# Mutating a nanobody against a MoaD/ThiS family protein

A methionine on a β-strand, its flexible, nonpolar side chain close to a phenylalanine, marked the site addressed on this bacterial MoaD/ThiS family protein. Around it lay a mixture of hydrophobic and charged residues.

Target sequence: MGMEGGTMNITVKLFATFRFGRFAAATRQYPPSTQIGEVISELQIPESQVSMIMLNGRHANPDQRLNDGDSLALFPLVAGG

Starting nanobody (VHH) sequence: QVQLVESGGGLVQAGGSLRLSCAASGFNFDDYAMAWFRRAPGKEREFVAYISSSGSFIEYTDSVKGRFTISRDHAKNTVSLQMNSLRPEDTAVYYCAKRDDSGGRFSLYWGQGTRVTVSA

Here is the predicted structure of the unmutated complex.
């Protein structure tokens, strides 16, 4: 369910090389029922580069939908230098 | 055939230490980030520690920072988790994991797990 004019607040955490040119952590707004994969795409991260997705500390898949207040963490498959 | 075999679990008193090991085979270990997850009775698996393929990036869940250390050995194809200052709430089955490229859209391959019991 969206909370603010039809949006929801998601904490997004990026690790290792995903941070470069982006951010380490940010609260971002998305439409209600946004899928994790849509967030990954919006950040211009190819899914093939993602090793692990954590939603509220638990493993998740890109087709799962987000809820207001969720914490999403993305870990790369291969470490950057 | 991909295999992840965890070992090193056991019964330990609170404040004690254990070292878990994960033997990996059947895939190119050097190309994969590895992680430890744990499952307490009646709960879902939760993230514990992550190590990148080169070992240059490491991350822990907040409740284990400063107590647990993840490492990998590319010569032996192993991932280890040194667990110090153990607490009863660390009691769980611990699983080694990697991304499963042969499964459905984005899944993890899990080992069989090793049980850790921390008594008060």
């Amino acid at each position: 369910m969206g909370m603010e004019g039809g949006t929801m607040n998601i904490t997004v955490k990026l690790f290792a090389t995903f941070r470069f040119g982006r951010f380490a952590a940010a609260t971002r707004q998305y439409p209600p029922s946004t899928q994790i994969g849509e967030v990954i795409s919006e950040l211009q991260i190819p899914e093939s580069q993602v090793s692990m997705i954590m939603l509220n500390g638990r493993h998740a898949n890109p087709d799962q939908r987000l809820n207001d207040g969720d914490s999403l963490a993305l870990f790369p498959l291969v470490a950057g230098g | 055939q991909v295999q992840l075999v965890e070992s090193g679990g056991g019964l330990v008193q609170a404040g004690g230490s254990l070292r878990l090991s994960c033997a990996a085979s059947g895939f190119n270990f050097d190309d994969y980030a590895m992680a430890w997850f744990r499952r307490a009775p009646g709960k879902e698996r939760e993230f514990v520690a992550y190590i990148s393929s080169s070992g240059s990036f490491i991350e822990y869940t907040d409740s284990v920072k400063g107590r647990f250390t993840i490492s990998r050995d590319h010569a032996k194809n192993t991932v280890s988790l040194q667990m110090n200052s153990l607490r009863p709430e660390d009691t769980a089955v611990y699983y080694c994991a990697k991304r499963d490229d042969s499964g459905g859209r984005f899944s993890l391959y899990w080992g069989q797990g090793t049980r850790v019991t921390v008594s008060a």

Binding was never measured; all structures and outcomes here came from computational prediction. Residues are numbered sequentially along each chain, without an antibody numbering scheme.

At the start, the nanobody's framework met target Met54, Gly57, Arg58 and Phe75. CDR1 lay against target Met52 and Leu77, CDR2 reached Phe15 and Ala16, and CDR3 extended to Glu47 and Pro62. Each mutant was made from, and compared with, the best design so far, called the baseline.

## p.Arg99Gln

In CDR3, p.Arg99Gln was predicted to weaken binding. Arginine had hydrogen-bonded to the target backbone at Glu47, Ser48 and Val50 while resting against Ser51 and Leu77. Glutamine could not be placed reliably; shorter and uncharged, it probably could not span the same groups.

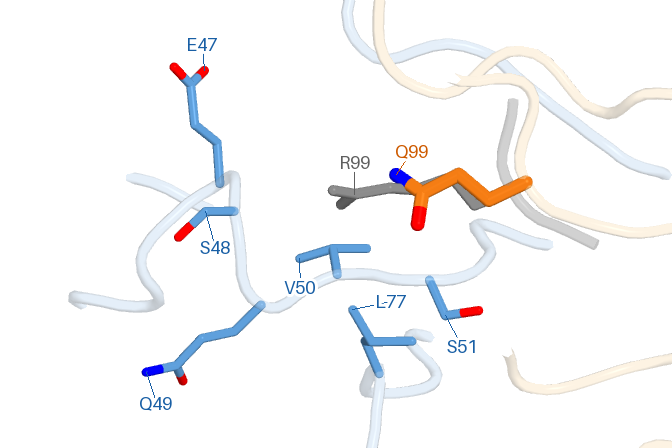
Binder p.Arg99Gln near target Glu47, Ser48, Val50 and Leu77, with the old side chain gray, the new one orange and target residues blue. Throughout, dashed lines are the polar contacts of just the one model drawn; a bond that most other predictions lack is treated as absent in the text.

## p.Ser53Met and p.Phe57Ser

The CDR2 pair p.Ser53Met and p.Phe57Ser was predicted to be neutral. Methionine settled against target Val78, which serine had only grazed, while position 57 lost target Ala79 and most of its contact with Ala16. Gain and loss may have cancelled, and the baseline was kept.

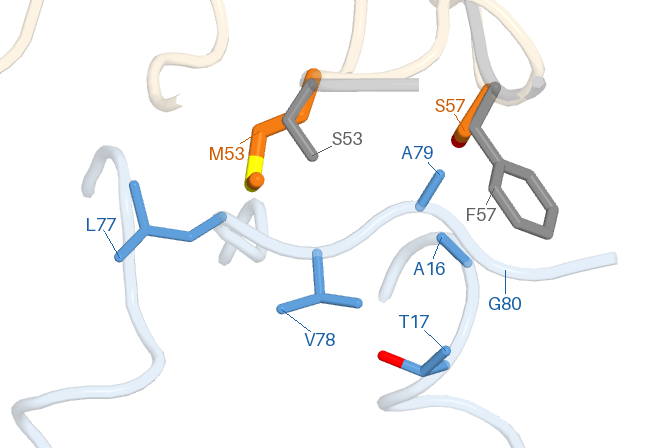
Binder p.Ser53Met and p.Phe57Ser near target Ala16, Val78 and Ala79.

## p.Ala33Pro and p.Phe106Val

Predicted affinity increased with p.Ala33Pro in CDR1 and p.Phe106Val in CDR3, and this mutant became the baseline. Proline, which has no backbone NH, exchanged a backbone hydrogen bond with target Leu77 for packing against Ser51 and Leu77. Valine kept phenylalanine's contacts with target Val50, Ile53 and Pro62 and added Glu47, suggesting that a compact hydrophobic group sufficed. Neither mutation could be credited alone.

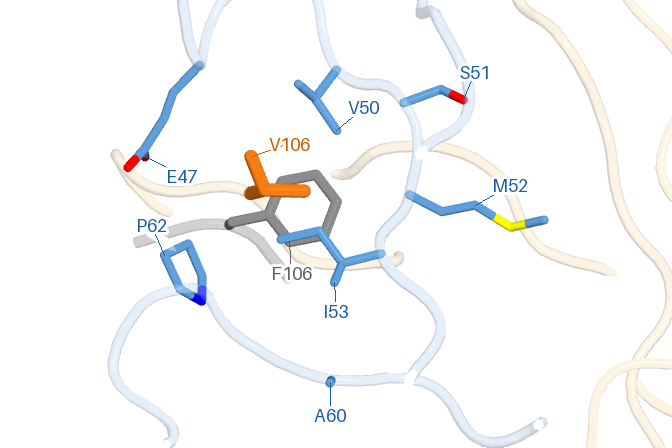
Binder p.Phe106Val near target Glu47, Val50, Ile53 and Pro62.

## p.Arg105Met

The CDR3 mutant p.Arg105Met was expected to be a weaker binder. In the baseline, arginine formed salt bridges with target Glu47 and Asp63. Methionine lay along target Asn61, Pro62 and Asp63, but nonpolar contact apparently could not replace charge pairing.

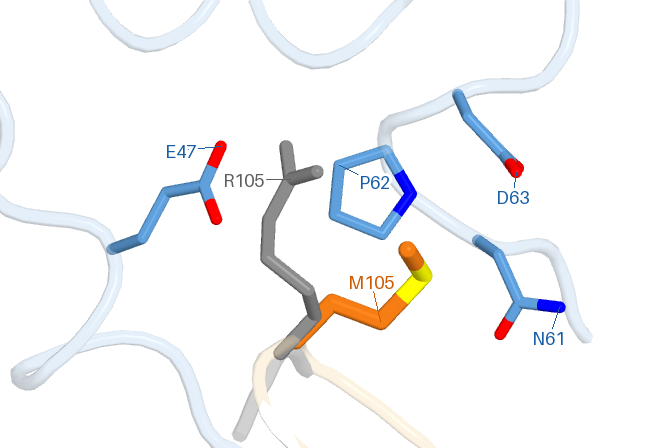
Binder p.Arg105Met near target Glu47, Asn61, Pro62 and Asp63.

## p.Pro33Ala and p.Phe57Leu

Combining the reversion p.Pro33Ala with p.Phe57Leu was predicted to be deleterious. Alanine only skimmed target Ser51 and Leu77, and leucine retained target Ala16 but lost Phe15 and Phe75. Both smaller side chains gave up packing, so either could have been responsible.

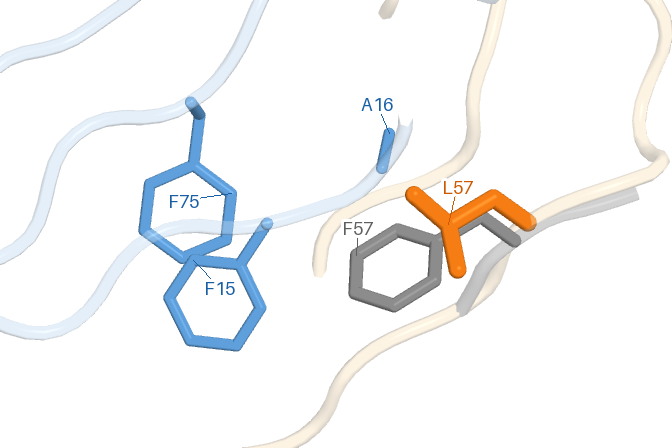
Binder p.Phe57Leu near target Phe15, Ala16 and Phe75.

## p.Tyr50His and p.Arg99His

Together, p.Tyr50His in CDR2 and p.Arg99His decreased predicted affinity. Binder His50 still met target Met52 and Phe75 but lacked tyrosine's hydrogen bond to the Pro76 backbone. Binder His99 bonded to the target backbone at Val50 and Ser51 instead of Glu47 and Val50. Shorter reach at either position may have mattered.

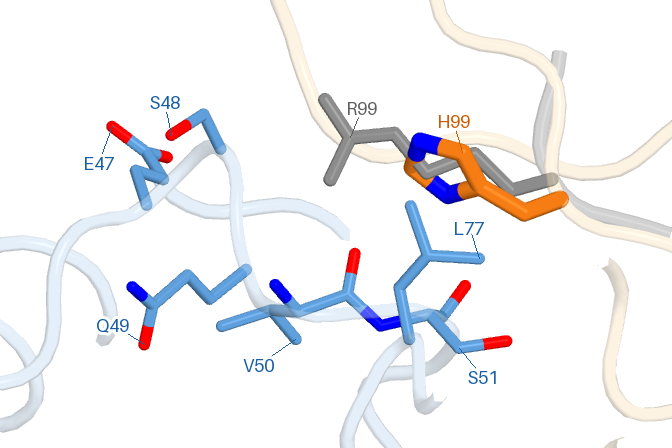
Binder p.Arg99His near target Glu47, Val50, Ser51 and Leu77.

## p.Glu59Asp

The CDR2 mutation p.Glu59Asp was predicted to weaken binding. Glutamate had lain against target Phe15 and Phe75, whereas aspartate reached only Phe15. Binder Phe37 and Phe47 also lost contact with target Met52. Since charge was conserved, glutamate's extra methylene was the likely difference.

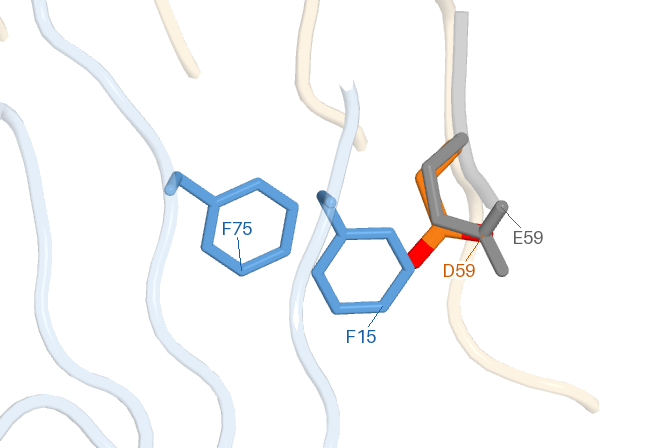
Binder p.Glu59Asp near target Phe15 and Phe75.

## p.Tyr32His

Predicted affinity was essentially unchanged by p.Tyr32His in CDR1, and the baseline stood. Histidine only brushed target Leu77, where tyrosine had rested, suggesting that this contact contributed little.

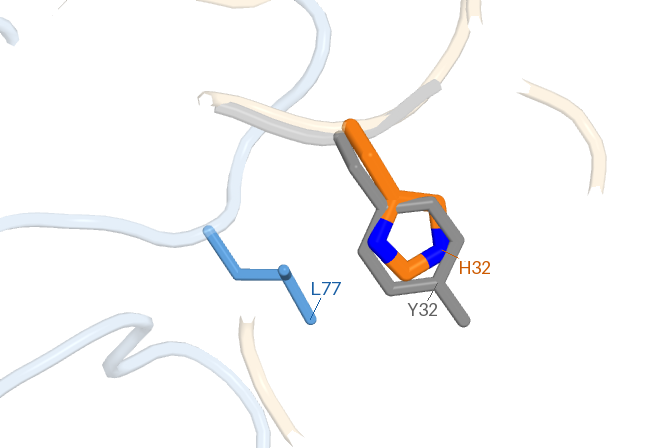
Binder p.Tyr32His beside target Leu77.

## p.Arg105His

With p.Arg105His, the nanobody was expected to be a weaker binder. Histidine preserved contact with target Pro62 but not the salt bridges to Glu47 and Asp63. It is short and mostly uncharged at neutral pH, so this result, like methionine's, pointed to a need for a long, cationic side chain.

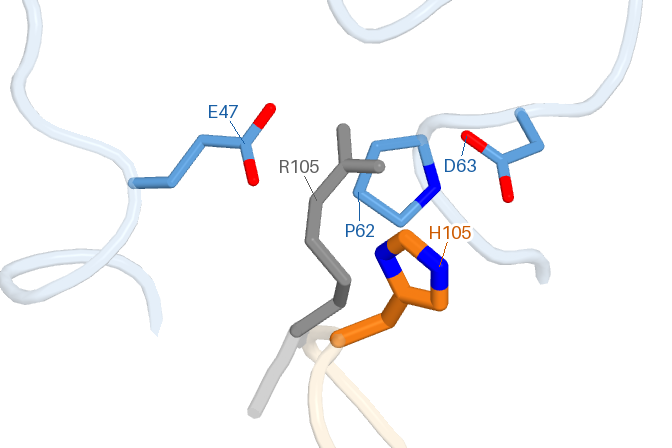
Binder p.Arg105His near target Glu47, Pro62 and Asp63.

## p.Pro33Asp

The mutation p.Pro33Asp was predicted to be strongly deleterious. Proline had fitted against target Ser51 and Leu77, whereas aspartate had no dependable modelled position. Burying a carboxylate beside leucine would be costly, although that explanation remained an inference.

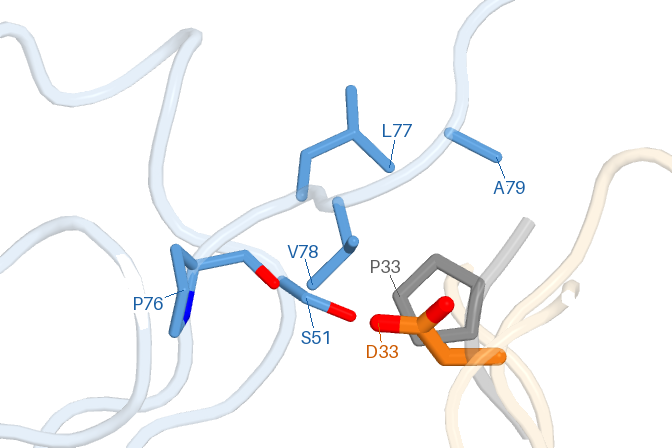
Binder p.Pro33Asp near target Ser51, Pro76 and Leu77.

## p.Pro33Ser and p.Arg99Glu

Predicted affinity decreased sharply with p.Pro33Ser and p.Arg99Glu. Both original residues had touched target Ser51 and Leu77, and neither replacement could be located with confidence. Glutamate cannot donate hydrogen bonds to backbone carbonyls as arginine does, but its effect was inseparable from the loss of proline.

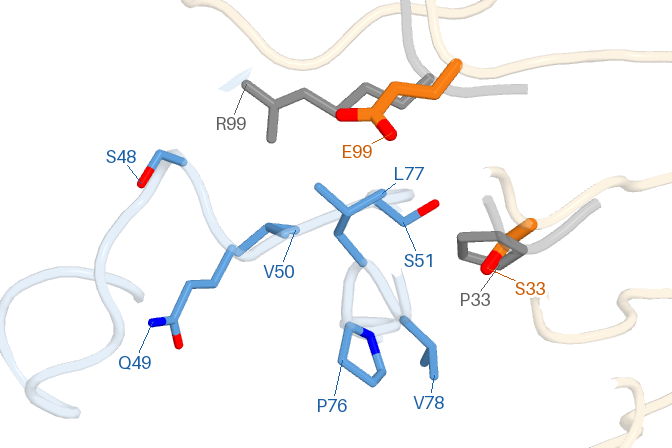
Binder p.Pro33Ser and p.Arg99Glu near target Val50, Ser51 and Leu77.

## p.Phe57Leu and p.Arg99Asn

The mutant carrying p.Phe57Leu and p.Arg99Asn was expected to be a much weaker binder. Leucine again lost target Phe15 and Phe75. Asparagine touched only target Ser51, giving up Leu77 and the backbone hydrogen bonds. A new bond from binder Ser56 to the backbone of target Gly80 evidently did not compensate.

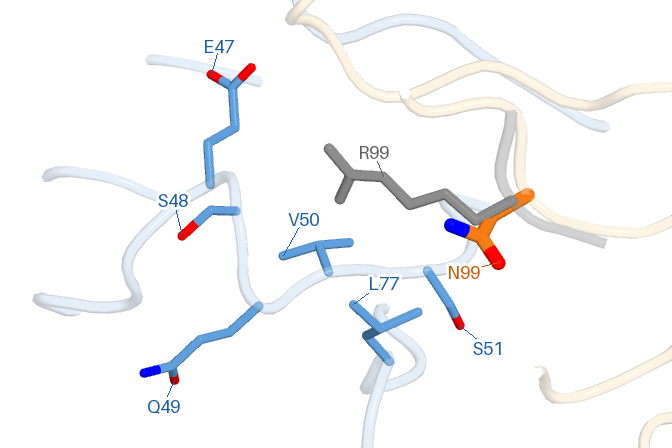
Binder p.Arg99Asn near target Glu47, Val50, Ser51 and Leu77.

## p.Ala35Phe

In CDR1, p.Ala35Phe was predicted to strengthen binding and was carried forward. Alanine had reached only target Met52; the aromatic ring also engaged Ser51 and Phe75. It probably filled spare room over the nonpolar strand surface, outweighing losses nearby, which included the hydrogen bond from binder Tyr50 to target Pro76.

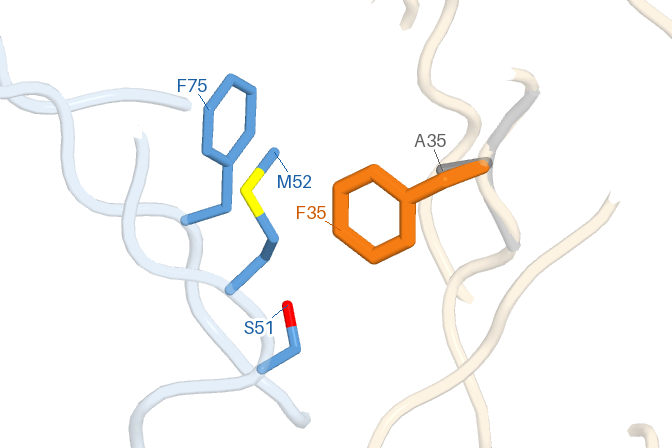
Binder p.Ala35Phe near target Ser51, Met52 and Phe75.

## p.Phe57Tyr

Against this new baseline, p.Phe57Tyr was predicted to be deleterious. The ring's contacts shifted from target Ala16, Thr17 and Ala79 to Phe15 and Ala16, while binder Tyr50 regained its bond to target Pro76. The added hydroxyl may have displaced the ring, but the contacts gave no clear explanation.

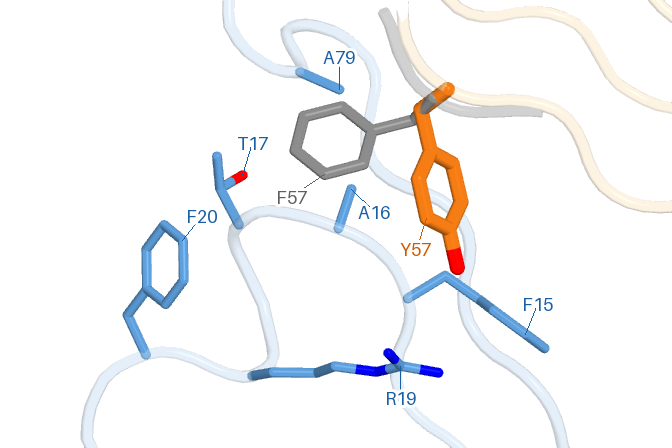
Binder p.Phe57Tyr near target Phe15, Ala16, Thr17 and Ala79.

## p.Ser54Gln and p.Arg105Gln

Pairing p.Ser54Gln in CDR2 with p.Arg105Gln decreased predicted affinity. Position 54 lost only a glancing contact with target Gly80. Binder Gln105 stayed against target Pro62 without the salt bridges to Glu47 and Asp63, the likelier cause given the earlier single mutants.

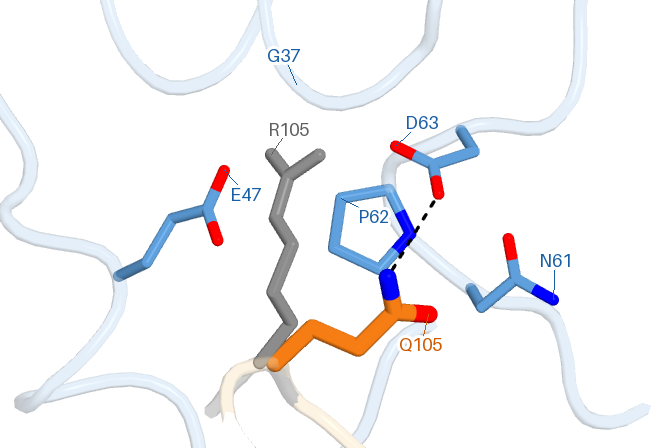
Binder p.Arg105Gln near target Glu47, Pro62 and Asp63.

## p.Ser54Glu and p.Arg99Ser

The combination of p.Ser54Glu and p.Arg99Ser was predicted to weaken binding greatly. Binder Glu54 remained peripheral, while Ser99 kept target Ser51 but lost Leu77 and the backbone hydrogen bonds. Binder Arg105 also parted from target Glu47 and Pro62, suggesting a wider disturbance of CDR3.

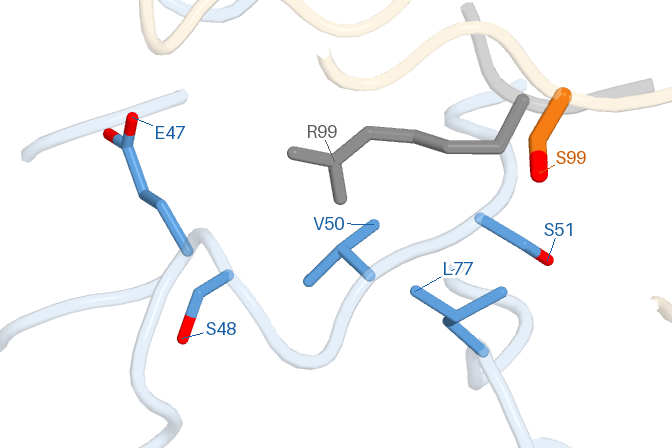
Binder p.Arg99Ser near target Glu47, Val50, Ser51 and Leu77.

## p.Ser53Thr

The mutation p.Ser53Thr was predicted to be neutral and was not retained. Serine had made only faint contact with the target loop from Leu77 to Ala79, and threonine merely grazed Val78, so its extra methyl group apparently added little.

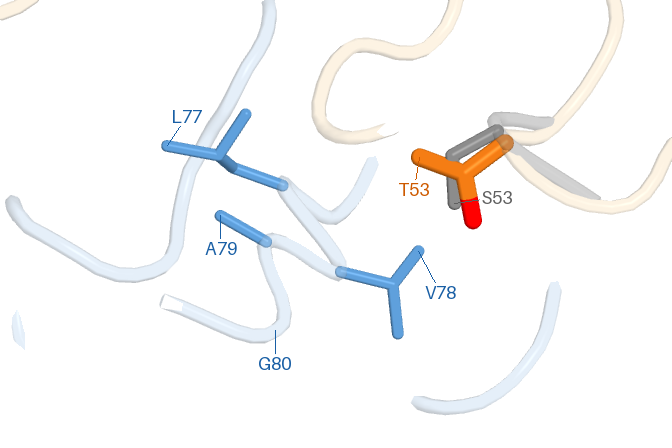
Binder p.Ser53Thr near target Leu77, Val78 and Ala79.

## p.Asp101Pro

In CDR3, p.Asp101Pro was predicted to be beneficial and joined the baseline. Neither residue touched the target consistently. Binder Val106, however, gained contact with target Met52 and a backbone hydrogen bond to His59, while binder Arg99 and Val106 drew away from target Glu47. Proline restricts backbone rotation and may have acted indirectly, by favoring a better-fitting loop shape.

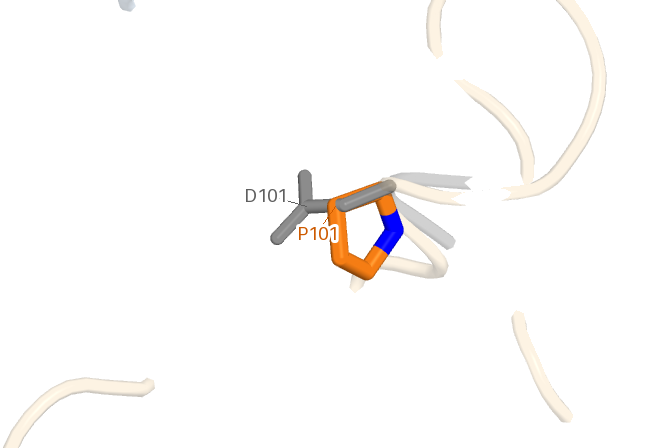
Binder p.Asp101Pro, with no target residue close enough to be drawn.

## The design with p.Ala33Pro, p.Ala35Phe, p.Asp101Pro and p.Phe106Val

The best design carried these four mutations. It was expected to be a much stronger binder than the starting nanobody, and its interface was modelled with confidence.

Final sequence: QVQLVESGGGLVQAGGSLRLSCAASGFNFDDYPMFWFRRAPGKEREFVAYISSSGSFIEYTDSVKGRFTISRDHAKNTVSLQMNSLRPEDTAVYYCAKRDPSGGRVSLYWGQGTRVTVSA

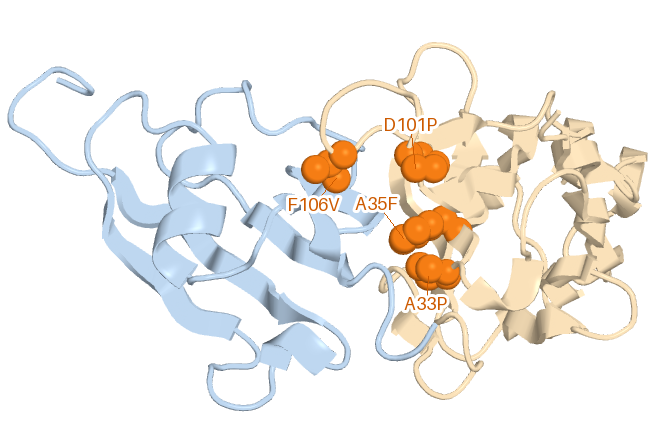
The whole final complex, with the target pale blue, the binder pale orange and side chains that differ from the start as orange spheres.

## What this target wants from a binder

The predictions favored nonpolar cover over target Met52, Met54 and Phe75, supplied by binder Phe35 together with Phe37, Phe47 and Tyr50. Beside this core, they favored binder Pro33 against target Leu77 and compact binder Val106 against target Val50 and Ile53, although these two were introduced together. Binder Pro101 seemed to help through loop shape.

Long, charged binder side chains were also preferred. Arg105 paired with target Glu47 and Asp63, and binder Glu59 lay across target Phe15 and Phe75, forming a salt bridge with Arg19 in the final model. Every mutant lacking binder Arg99 fared worse, although the final model clearly retained only its packing against target Ser51 and Leu77.

The predictions argued against replacing either of those binder arginines, shortening Glu59, or placing aspartate at position 33 or tyrosine at position 57, where phenylalanine was retained. Binder positions 32 and 53 tolerated the mutations tried, with no predicted gain.